# Nanobody design against the HCP-like protein from Glomeraceae

Target: MEGIEMLKYAAENGLVMGQTFLGEAYERGQIGEKINDKEAIKFYFKAAKQNRGYYSHVAQLRLRDFRASNKILAGEEDIENVIKIYVEELKYYYDGKEKMLENIH

Starting nanobody, numbered sequentially along the chain: QVQLQESGGGLEQPGGSLRLSCATSGVTVSSNDMGWYRQAPGKQRELVATFGSTRRPAYADFVEGRFTISRDNAKNTVYLQMNGLRPEDTAVYYCHAVRFNFKGFSYTEYWGQGTQVTVSS

Here is the predicted structure of the unmutated complex.
Amino acid sequence: MEGIEMLKYAAENGLVMGQTFLGEAYERGQIGEKINDKEAIKFYFKAAKQNRGYYSHVAQLRLRDFRASNKILAGEEDIENVIKIYVEELKYYYDGKEKMLENIH
Amino acid sequence: QVQLQESGGGLEQPGGSLRLSCATSGVTVSSNDMGWYRQAPGKQRELVATFGSTRRPAYADFVEGRFTISRDNAKNTVYLQMNGLRPEDTAVYYCHAVRFNFKGFSYTEYWGQGTQVTVSS
């Protein structure tokens, strides 16, 4: 099984680490011979939405970078709104959200 | 056996600077994810900055460009340069390492003992 197929398998089975790594592979042009920011954002969003553990946090920060560089395209308003919500909620989850606090520890 | 040893914490004035160091053994800083977390009294530990072997640094929003993570591969050491310090930066800062295991598609996290950073109000 080649490395990309392992990442796809892990991502399909909901592994946050697999989704984050697959997003990185798309961002770096390691799939399909070119950079694919749209697919990278898609998989980072899946990892970030799970909001558990280190690799969810990595994905959340990567989505913030895409938003800051204006790479969230017009047809991606759902993703942009979710990125915005997760970035803002991350700041506040440390103050009162039990589920978020459990995932960080 | 992975060991992470932080140093460089201390007391600073608002607007001041500190450079934190994390001397490591048992993991290679050039080959693993390395980062810094912080924990203020009564709060949960939060990610400050991280990078991987080929991944560029990522920073939490509250850093606002004031902190820079870096490494010295020859010394197997990771740094956090902290400028523009504010009272809300007061916390224990922890070095963090992640060793990825491709065979099991799993990872292990390692933590240092922490170094106190205090910024007077």

All structures and effects described here came from computation, not from experiment.

## 1. Positions 33 and 57

The first mutant changed D to E at position 33 in CDR1 and P to R at position 57 in CDR2. D33 had packed against and hydrogen-bonded to target Y54, while P57 grazed target R62.

The predicted effect was negative, and the starting design remained the baseline. No reliable pose emerged. Glutamate keeps the charge but adds length, which may have spoiled the fit against target Y54.

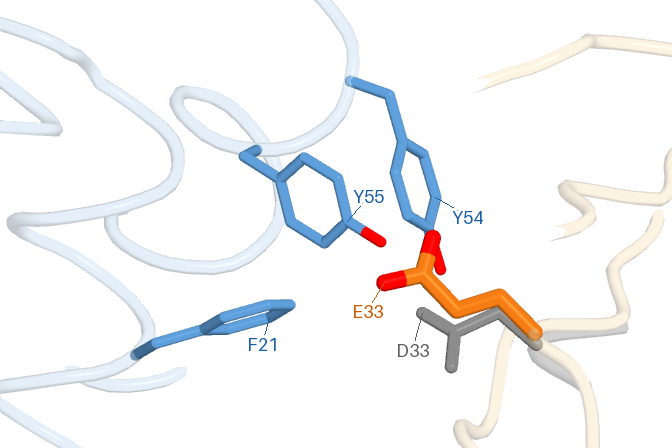
D to E at position 33 near target F21, Y54 and Y55, with the old side chain gray, the new one orange and the target blue. Dashes in these pictures mark polar contacts in a single prediction; the description keeps to bonds found in a majority of the models.

## 2. Positions 33 and 55

D to M at position 33 was paired with R to F at position 55 in CDR2. D33 had engaged target Y54, and R55 only brushed target R28.

This mutant was a poorer predicted binder and could not be placed with confidence. Methionine is long and lacks aspartate's hydrogen-bonding oxygens, though either substitution could have been responsible.

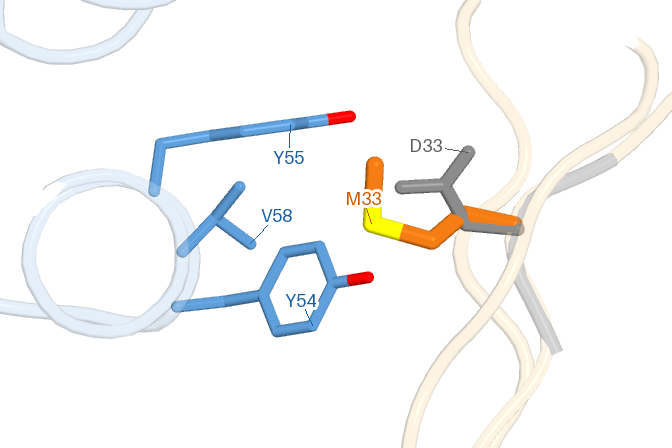
D to M at position 33, beside target Y54, Y55 and V58.

## 3. Positions 50 and 55

CDR2 received T to L at position 50 and R to W at position 55. T50 had packed on and hydrogen-bonded to target Y54, whereas R55 hardly reached target R28.

The pair was predicted to boost binding and became the baseline. L50 still packed on target Y54, without the hydrogen bond, and W55 lay against target E24. The pose shifted: binder Q44, Y59 and E109 picked up target Y93, R64 and Y94, respectively, while binder R56 lost its bonds to target R62 and D65, and A58 loosened from target L61. Added hydrophobic surface and the new contacts presumably outweighed these losses.

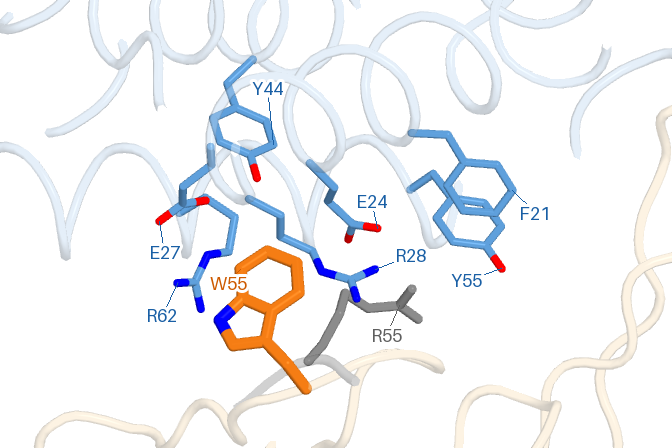
R to W at position 55, among target F21, E24, R28 and Y55.

## 4. Positions 50 and 59

Next came L to V at position 50 and Y to H at position 59, both in CDR2. L50 had rested on target Y54, and the backbone of Y59 hydrogen-bonded to target R64.

The predicted effect was strongly negative, with no dependable pose. Valine may have been too short to cover the target's tyrosine, but the histidine could also have contributed.

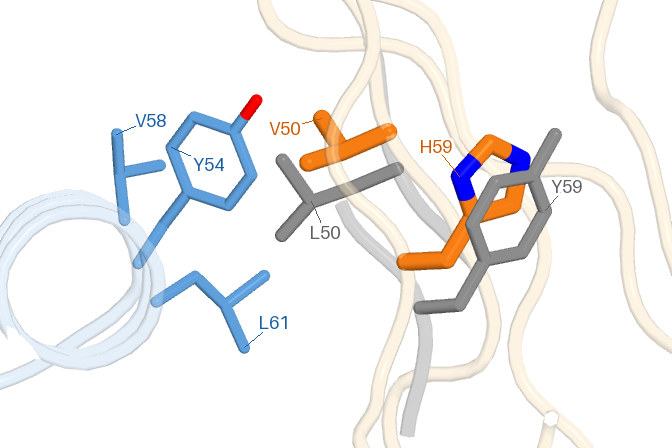
L to V at position 50 and Y to H at position 59, with target Y54, V58 and L61.

## 5. Positions 54 and 98

This mutant carried T to Q at position 54 in CDR2 and V to Q at position 98 in CDR3. T54 had packed on and hydrogen-bonded to target R28, and V98 sat against target Y54 and Y55.

It was a much poorer predicted binder, and its placement was uncertain. A long polar amide was probably ill suited to the aromatic surface that V98 had covered.

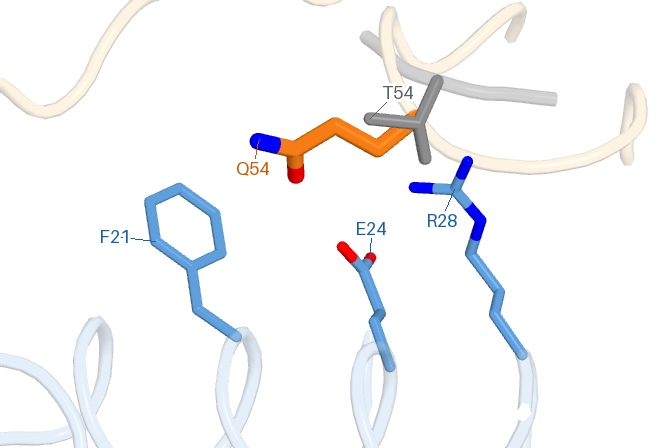
T to Q at position 54, near target F21, E24 and R28.

## 6. Positions 56 and 59

The substitutions were R to T at position 56 and Y to I at position 59, in CDR2. R56 had formed a salt bridge with target E27 while lying near the like-charged target R62. Y59 had bonded to target R64 through its backbone.

Together they were predicted to diminish binding. T56 made no lasting contact, and I59 only skimmed target R64. In a shifted pose, the framework reached target K91 and Y92 but left Y93, and binder E109 lost target Y94. The new packing apparently did not repay the lost polar bonds.

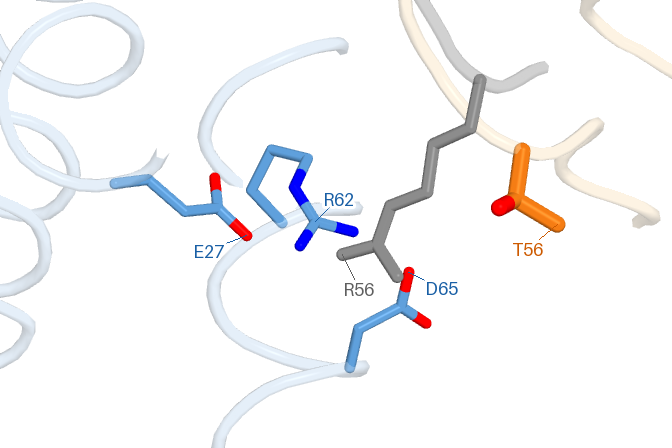
R to T at position 56, with target E27, R62 and D65.

## 7. Positions 54 and 109

T to W at position 54 accompanied E to Y at position 109 in CDR3. T54 had packed on and hydrogen-bonded to target R28, and E109 did the same with target Y94.

The result was a far poorer predicted binder without a trustworthy pose. Either ring may have been too bulky for a site held by a smaller polar group.

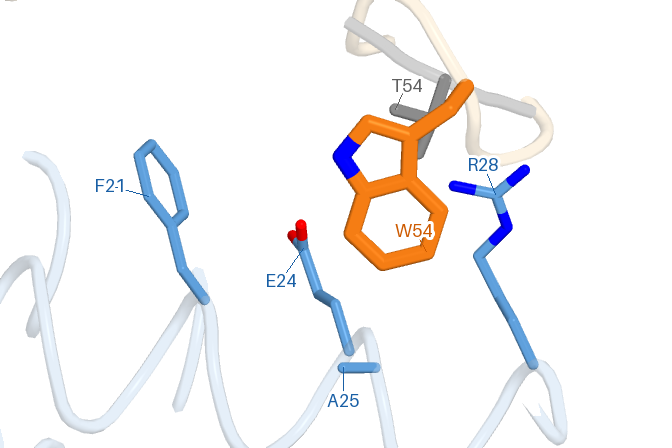
T to W at position 54, near target F21, E24, A25 and R28.

## 8. Positions 104 and 109

In CDR3, the changes were G to P at position 104 and E to W at position 109. G104 had no consistent target contact, while E109 hydrogen-bonded to target Y94.

These were predicted to diminish binding sharply, and the model found no convincing pose. Tryptophan removed a hydrogen-bond acceptor, and proline may have distorted the loop next to binder F105.

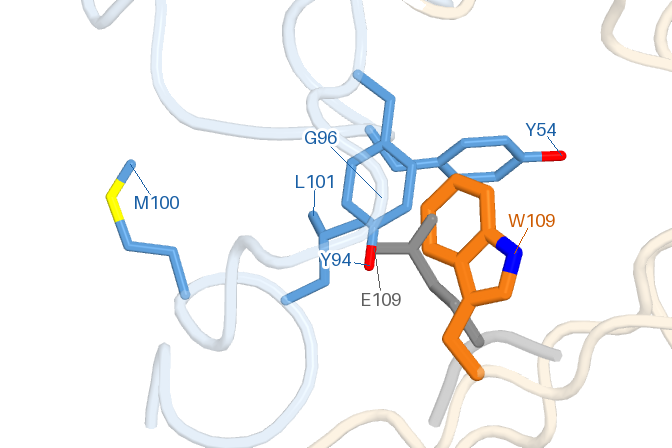
E to W at position 109, with target Y54, Y94 and G96.

## 9. Positions 33 and 105

D to Q at position 33 was combined with F to L at position 105 in CDR3. D33 had packed on target Y54 and hydrogen-bonded to target Y55. F105 nestled among target M6, A10, L15 and M17.

The predicted effect was again strongly negative, and the pose was unresolved. Leucine may have underfilled that hydrophobic patch, and glutamine repeated the lengthening at position 33.

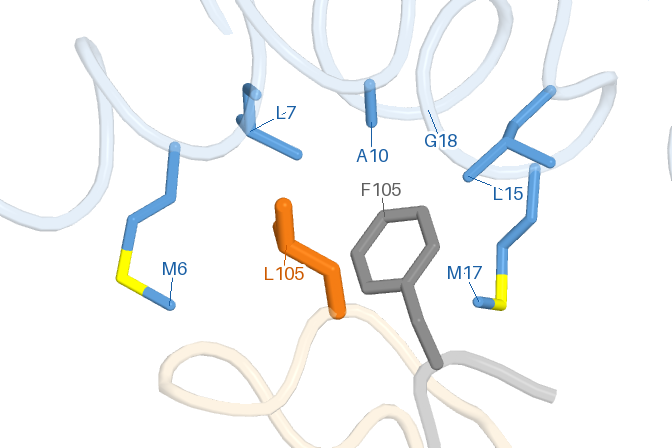
F to L at position 105, among target M6, A10, L15 and M17.

## 10. Positions 58 and 98

This mutant had A to L at position 58 in CDR2 and V to Q at position 98. A58 had lightly touched target L61 and R62, and V98 packed on target Y54 and Y55.

It was a much poorer predicted binder, with no credible pose. Both mutants containing Q98 had now fared badly, casting suspicion on that residue without isolating it.

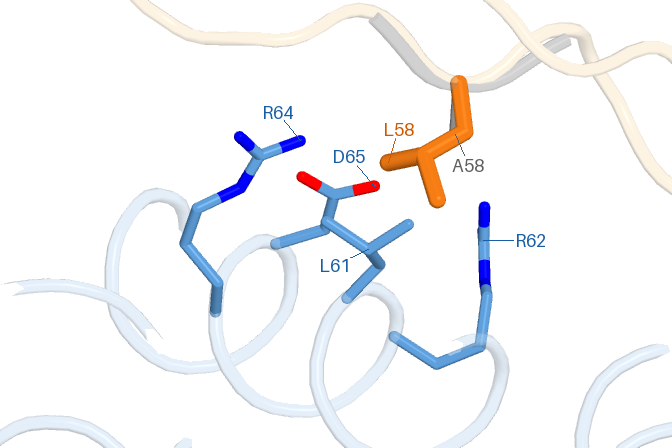
A to L at position 58, near target L61, R62, R64 and D65.

## 11. Positions 58 and 100

A to I at position 58 came with F to P at position 100 in CDR3. A58 had grazed target L61 and R62, while F100 lay on target M17 and F21.

The predicted effect was positive, and this mutant became the baseline. I58 packed against both of alanine's neighbors, and P100 kept phenylalanine's partners. Binder F102 gained target M17 and R56 regained its backbone bond to target R62, although Q44 left target Y93. Isoleucine plausibly filled a gap, and proline may have steadied CDR3.

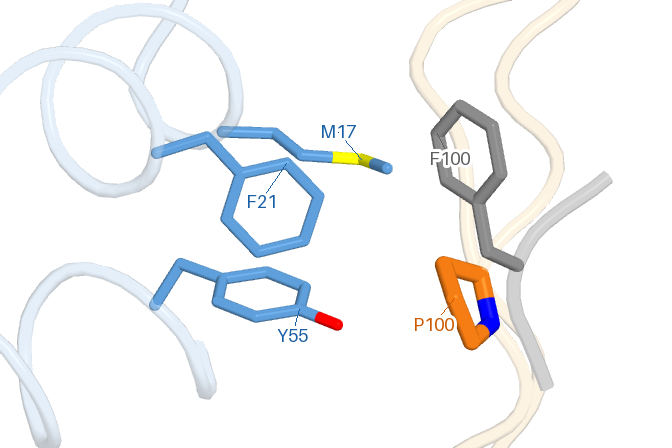
F to P at position 100, beside target M17, F21 and Y55.

## 12. Positions 59 and 101

Y to I at position 59 was tested with N to R at position 101 in CDR3. Y59 had made its backbone bond to target R64, and N101 brushed target M17.

The combination was predicted to diminish binding. I59 again lost the bond, and R101 remained peripheral. Binder R56 also lost its bond to target R62, and V98 slipped off target Y55. A β-branched residue at position 59 may have disturbed the local backbone.

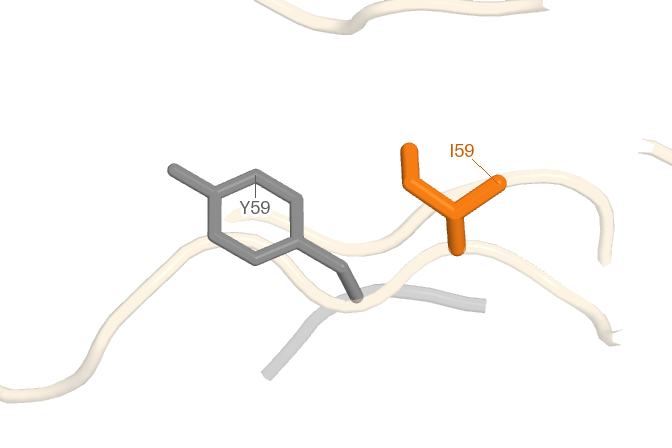
Y to I at position 59, with no target residue near enough to be drawn.

## 13. Positions 33 and 58

The next pair was D to N at position 33 and I to L at position 58. D33 had packed on and hydrogen-bonded to target Y54, and I58 covered target L61 and R62.

This was a poorer predicted binder. N33 preserved aspartate's contacts, but L58 reached only target L61, and binder R56 lost its backbone bond to target R62. The pattern suggested that isoleucine's branching fitted better than leucine's.

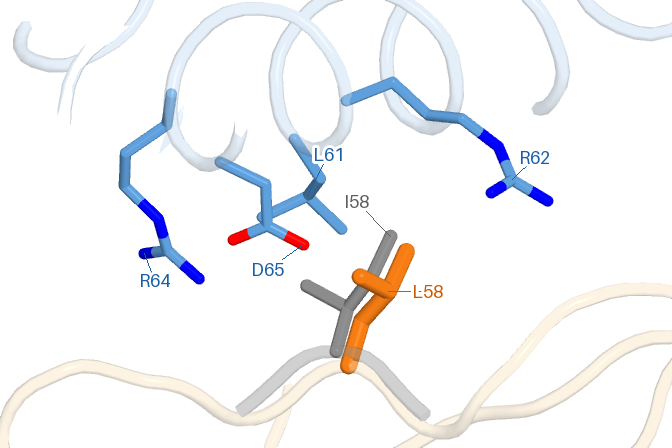
I to L at position 58, with target L61, R62, R64 and D65.

## 14. Positions 54 and 106

T to V at position 54 was joined by S to Y at position 106 in CDR3. T54 had packed on target R28, and S106 grazed target M17.

The predicted effect was about neutral, so the baseline stayed. V54 made a backbone hydrogen bond to target R28, while binder R56 lost its own to target R62. Y106 only skimmed target M17, E102 and N103. Valine's threonine-like shape probably explained why it was tolerated.

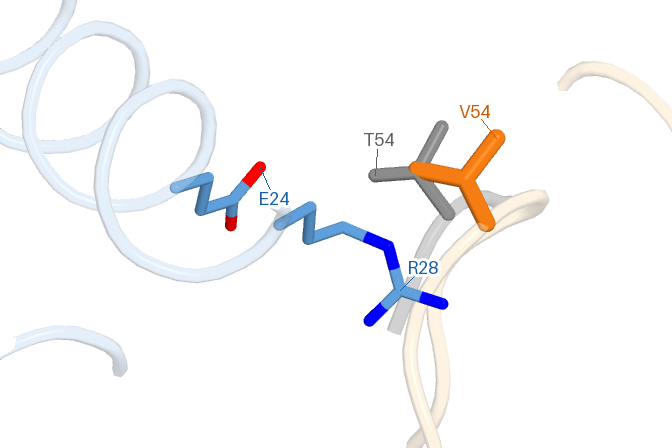
T to V at position 54, beside target E24 and R28.

## 15. Positions 33 and 56

This mutant made the changes D to S at position 33 and R to F at position 56. D33 had packed on and hydrogen-bonded to target Y54. R56 had held target R62 through a backbone hydrogen bond.

A better predicted binder resulted and became the baseline. S33 kept both contacts with target Y54, and F56 packed on target E27. In the framework, Q44 returned to target Y93, while R45 and L47 made backbone-to-backbone hydrogen bonds with target Y94 and Y92. A smaller residue at 33 and the removal of a positive charge near target R62 may both have helped the nanobody settle.

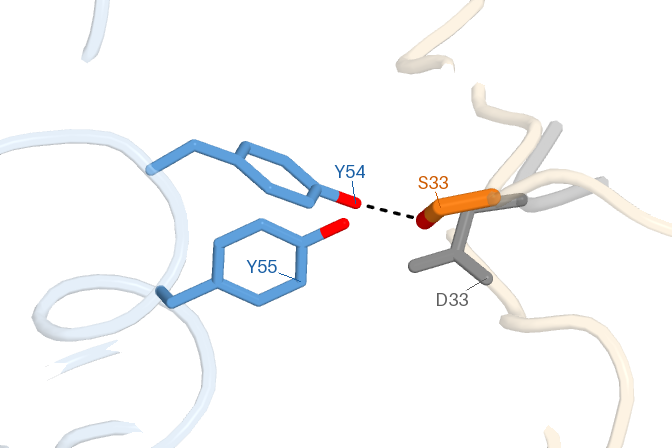
D to S at position 33, next to target Y54 and Y55.

## 16. Positions 59 and 105

Y to F at position 59 was paired with F to I at position 105. Y59 had kept its backbone bond to target R64, and F105 spanned target M6, L7, A10, L15, M17 and G18.

The pair was predicted to diminish binding greatly. F59 retained the bond, but I105 reached only target A10, L15 and M17. Binder S33 and Y37 lost hydrogen bonds to target Y54 and H57, and R45 left target D95. Isoleucine probably could not replace the ring's broad surface.

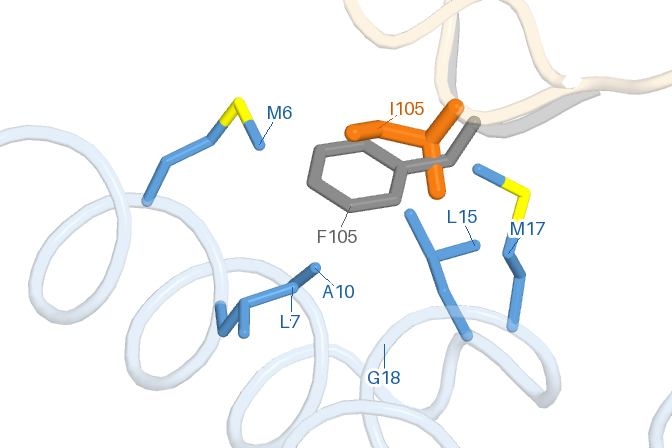
F to I at position 105, among target M6, L7, A10, L15, M17 and G18.

## 17. Positions 31 and 105

S to T at position 31 in CDR1 accompanied F to I at position 105. S31 had no persistent target contact, while F105 filled the hydrophobic patch around target L15 and M17.

The predicted effect was negative. T31 stayed clear of the target, I105 held only target L15 and M17, and the framework's backbone bonds to target Y92 and Y94 disappeared. With position 31 outside the interface, the missing ring was the likelier cause.

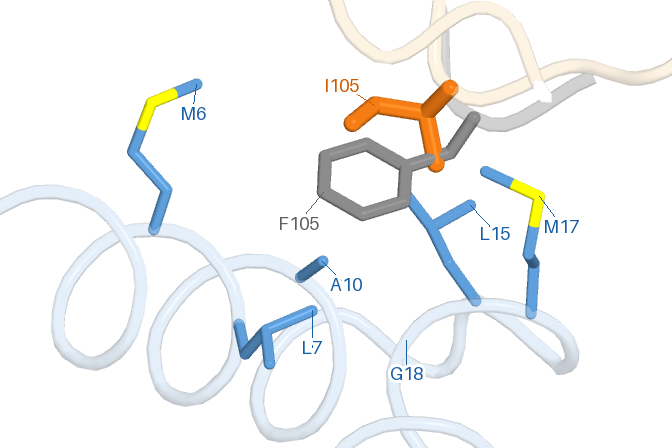
F to I at position 105, with target A10, L15 and M17 nearby.

## What the predictions favor

The best design was mutant 15, carrying S33, L50, W55, F56, I58 and P100. It was a far better predicted binder than the start, with a moderately confident interface.

Final sequence: QVQLQESGGGLEQPGGSLRLSCATSGVTVSSNSMGWYRQAPGKQRELVALFGSTWFPIYADFVEGRFTISRDNAKNTVYLQMNGLRPEDTAVYYCHAVRPNFKGFSYTEYWGQGTQVTVSS

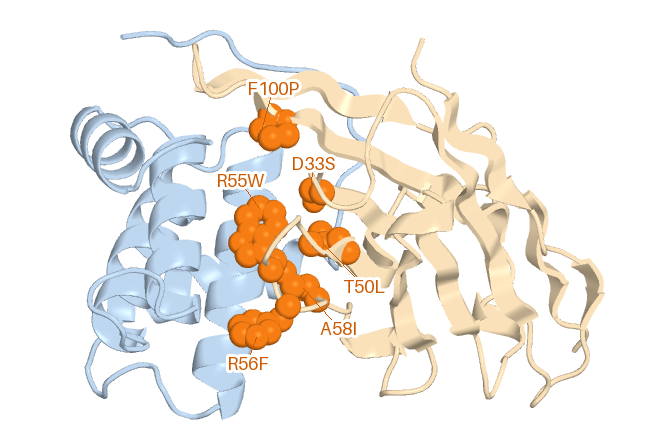
The final complex, with the target pale blue, the binder pale orange and the changed side chains as orange spheres.

Because substitutions came in pairs, individual preferences remain inferences. The predictions favor surrounding target Y54 with a small hydrogen-bonding residue at binder position 33, hydrophobic L50 and V98, and the rings of H96 and Y107. In CDR2, they favor a compact T or V at 54 beside target R28, W55 across target F21, E24 and Y55, F56 on target E27, and I58 against target L61 and R62. In CDR3, they favor P100 and F102 on target M17, and the full ring of F105 in the adjoining hydrophobic patch. Binder Y59 and D61 held target R64, while the framework and E109 held the target loop from Y92 to D95.

The changes to avoid, each seen only in poorer predicted binders, were long side chains at 33, Q or W at 54, Q at 98, aliphatic residues at 105, aromatic residues at 109, and every tested replacement of Y59.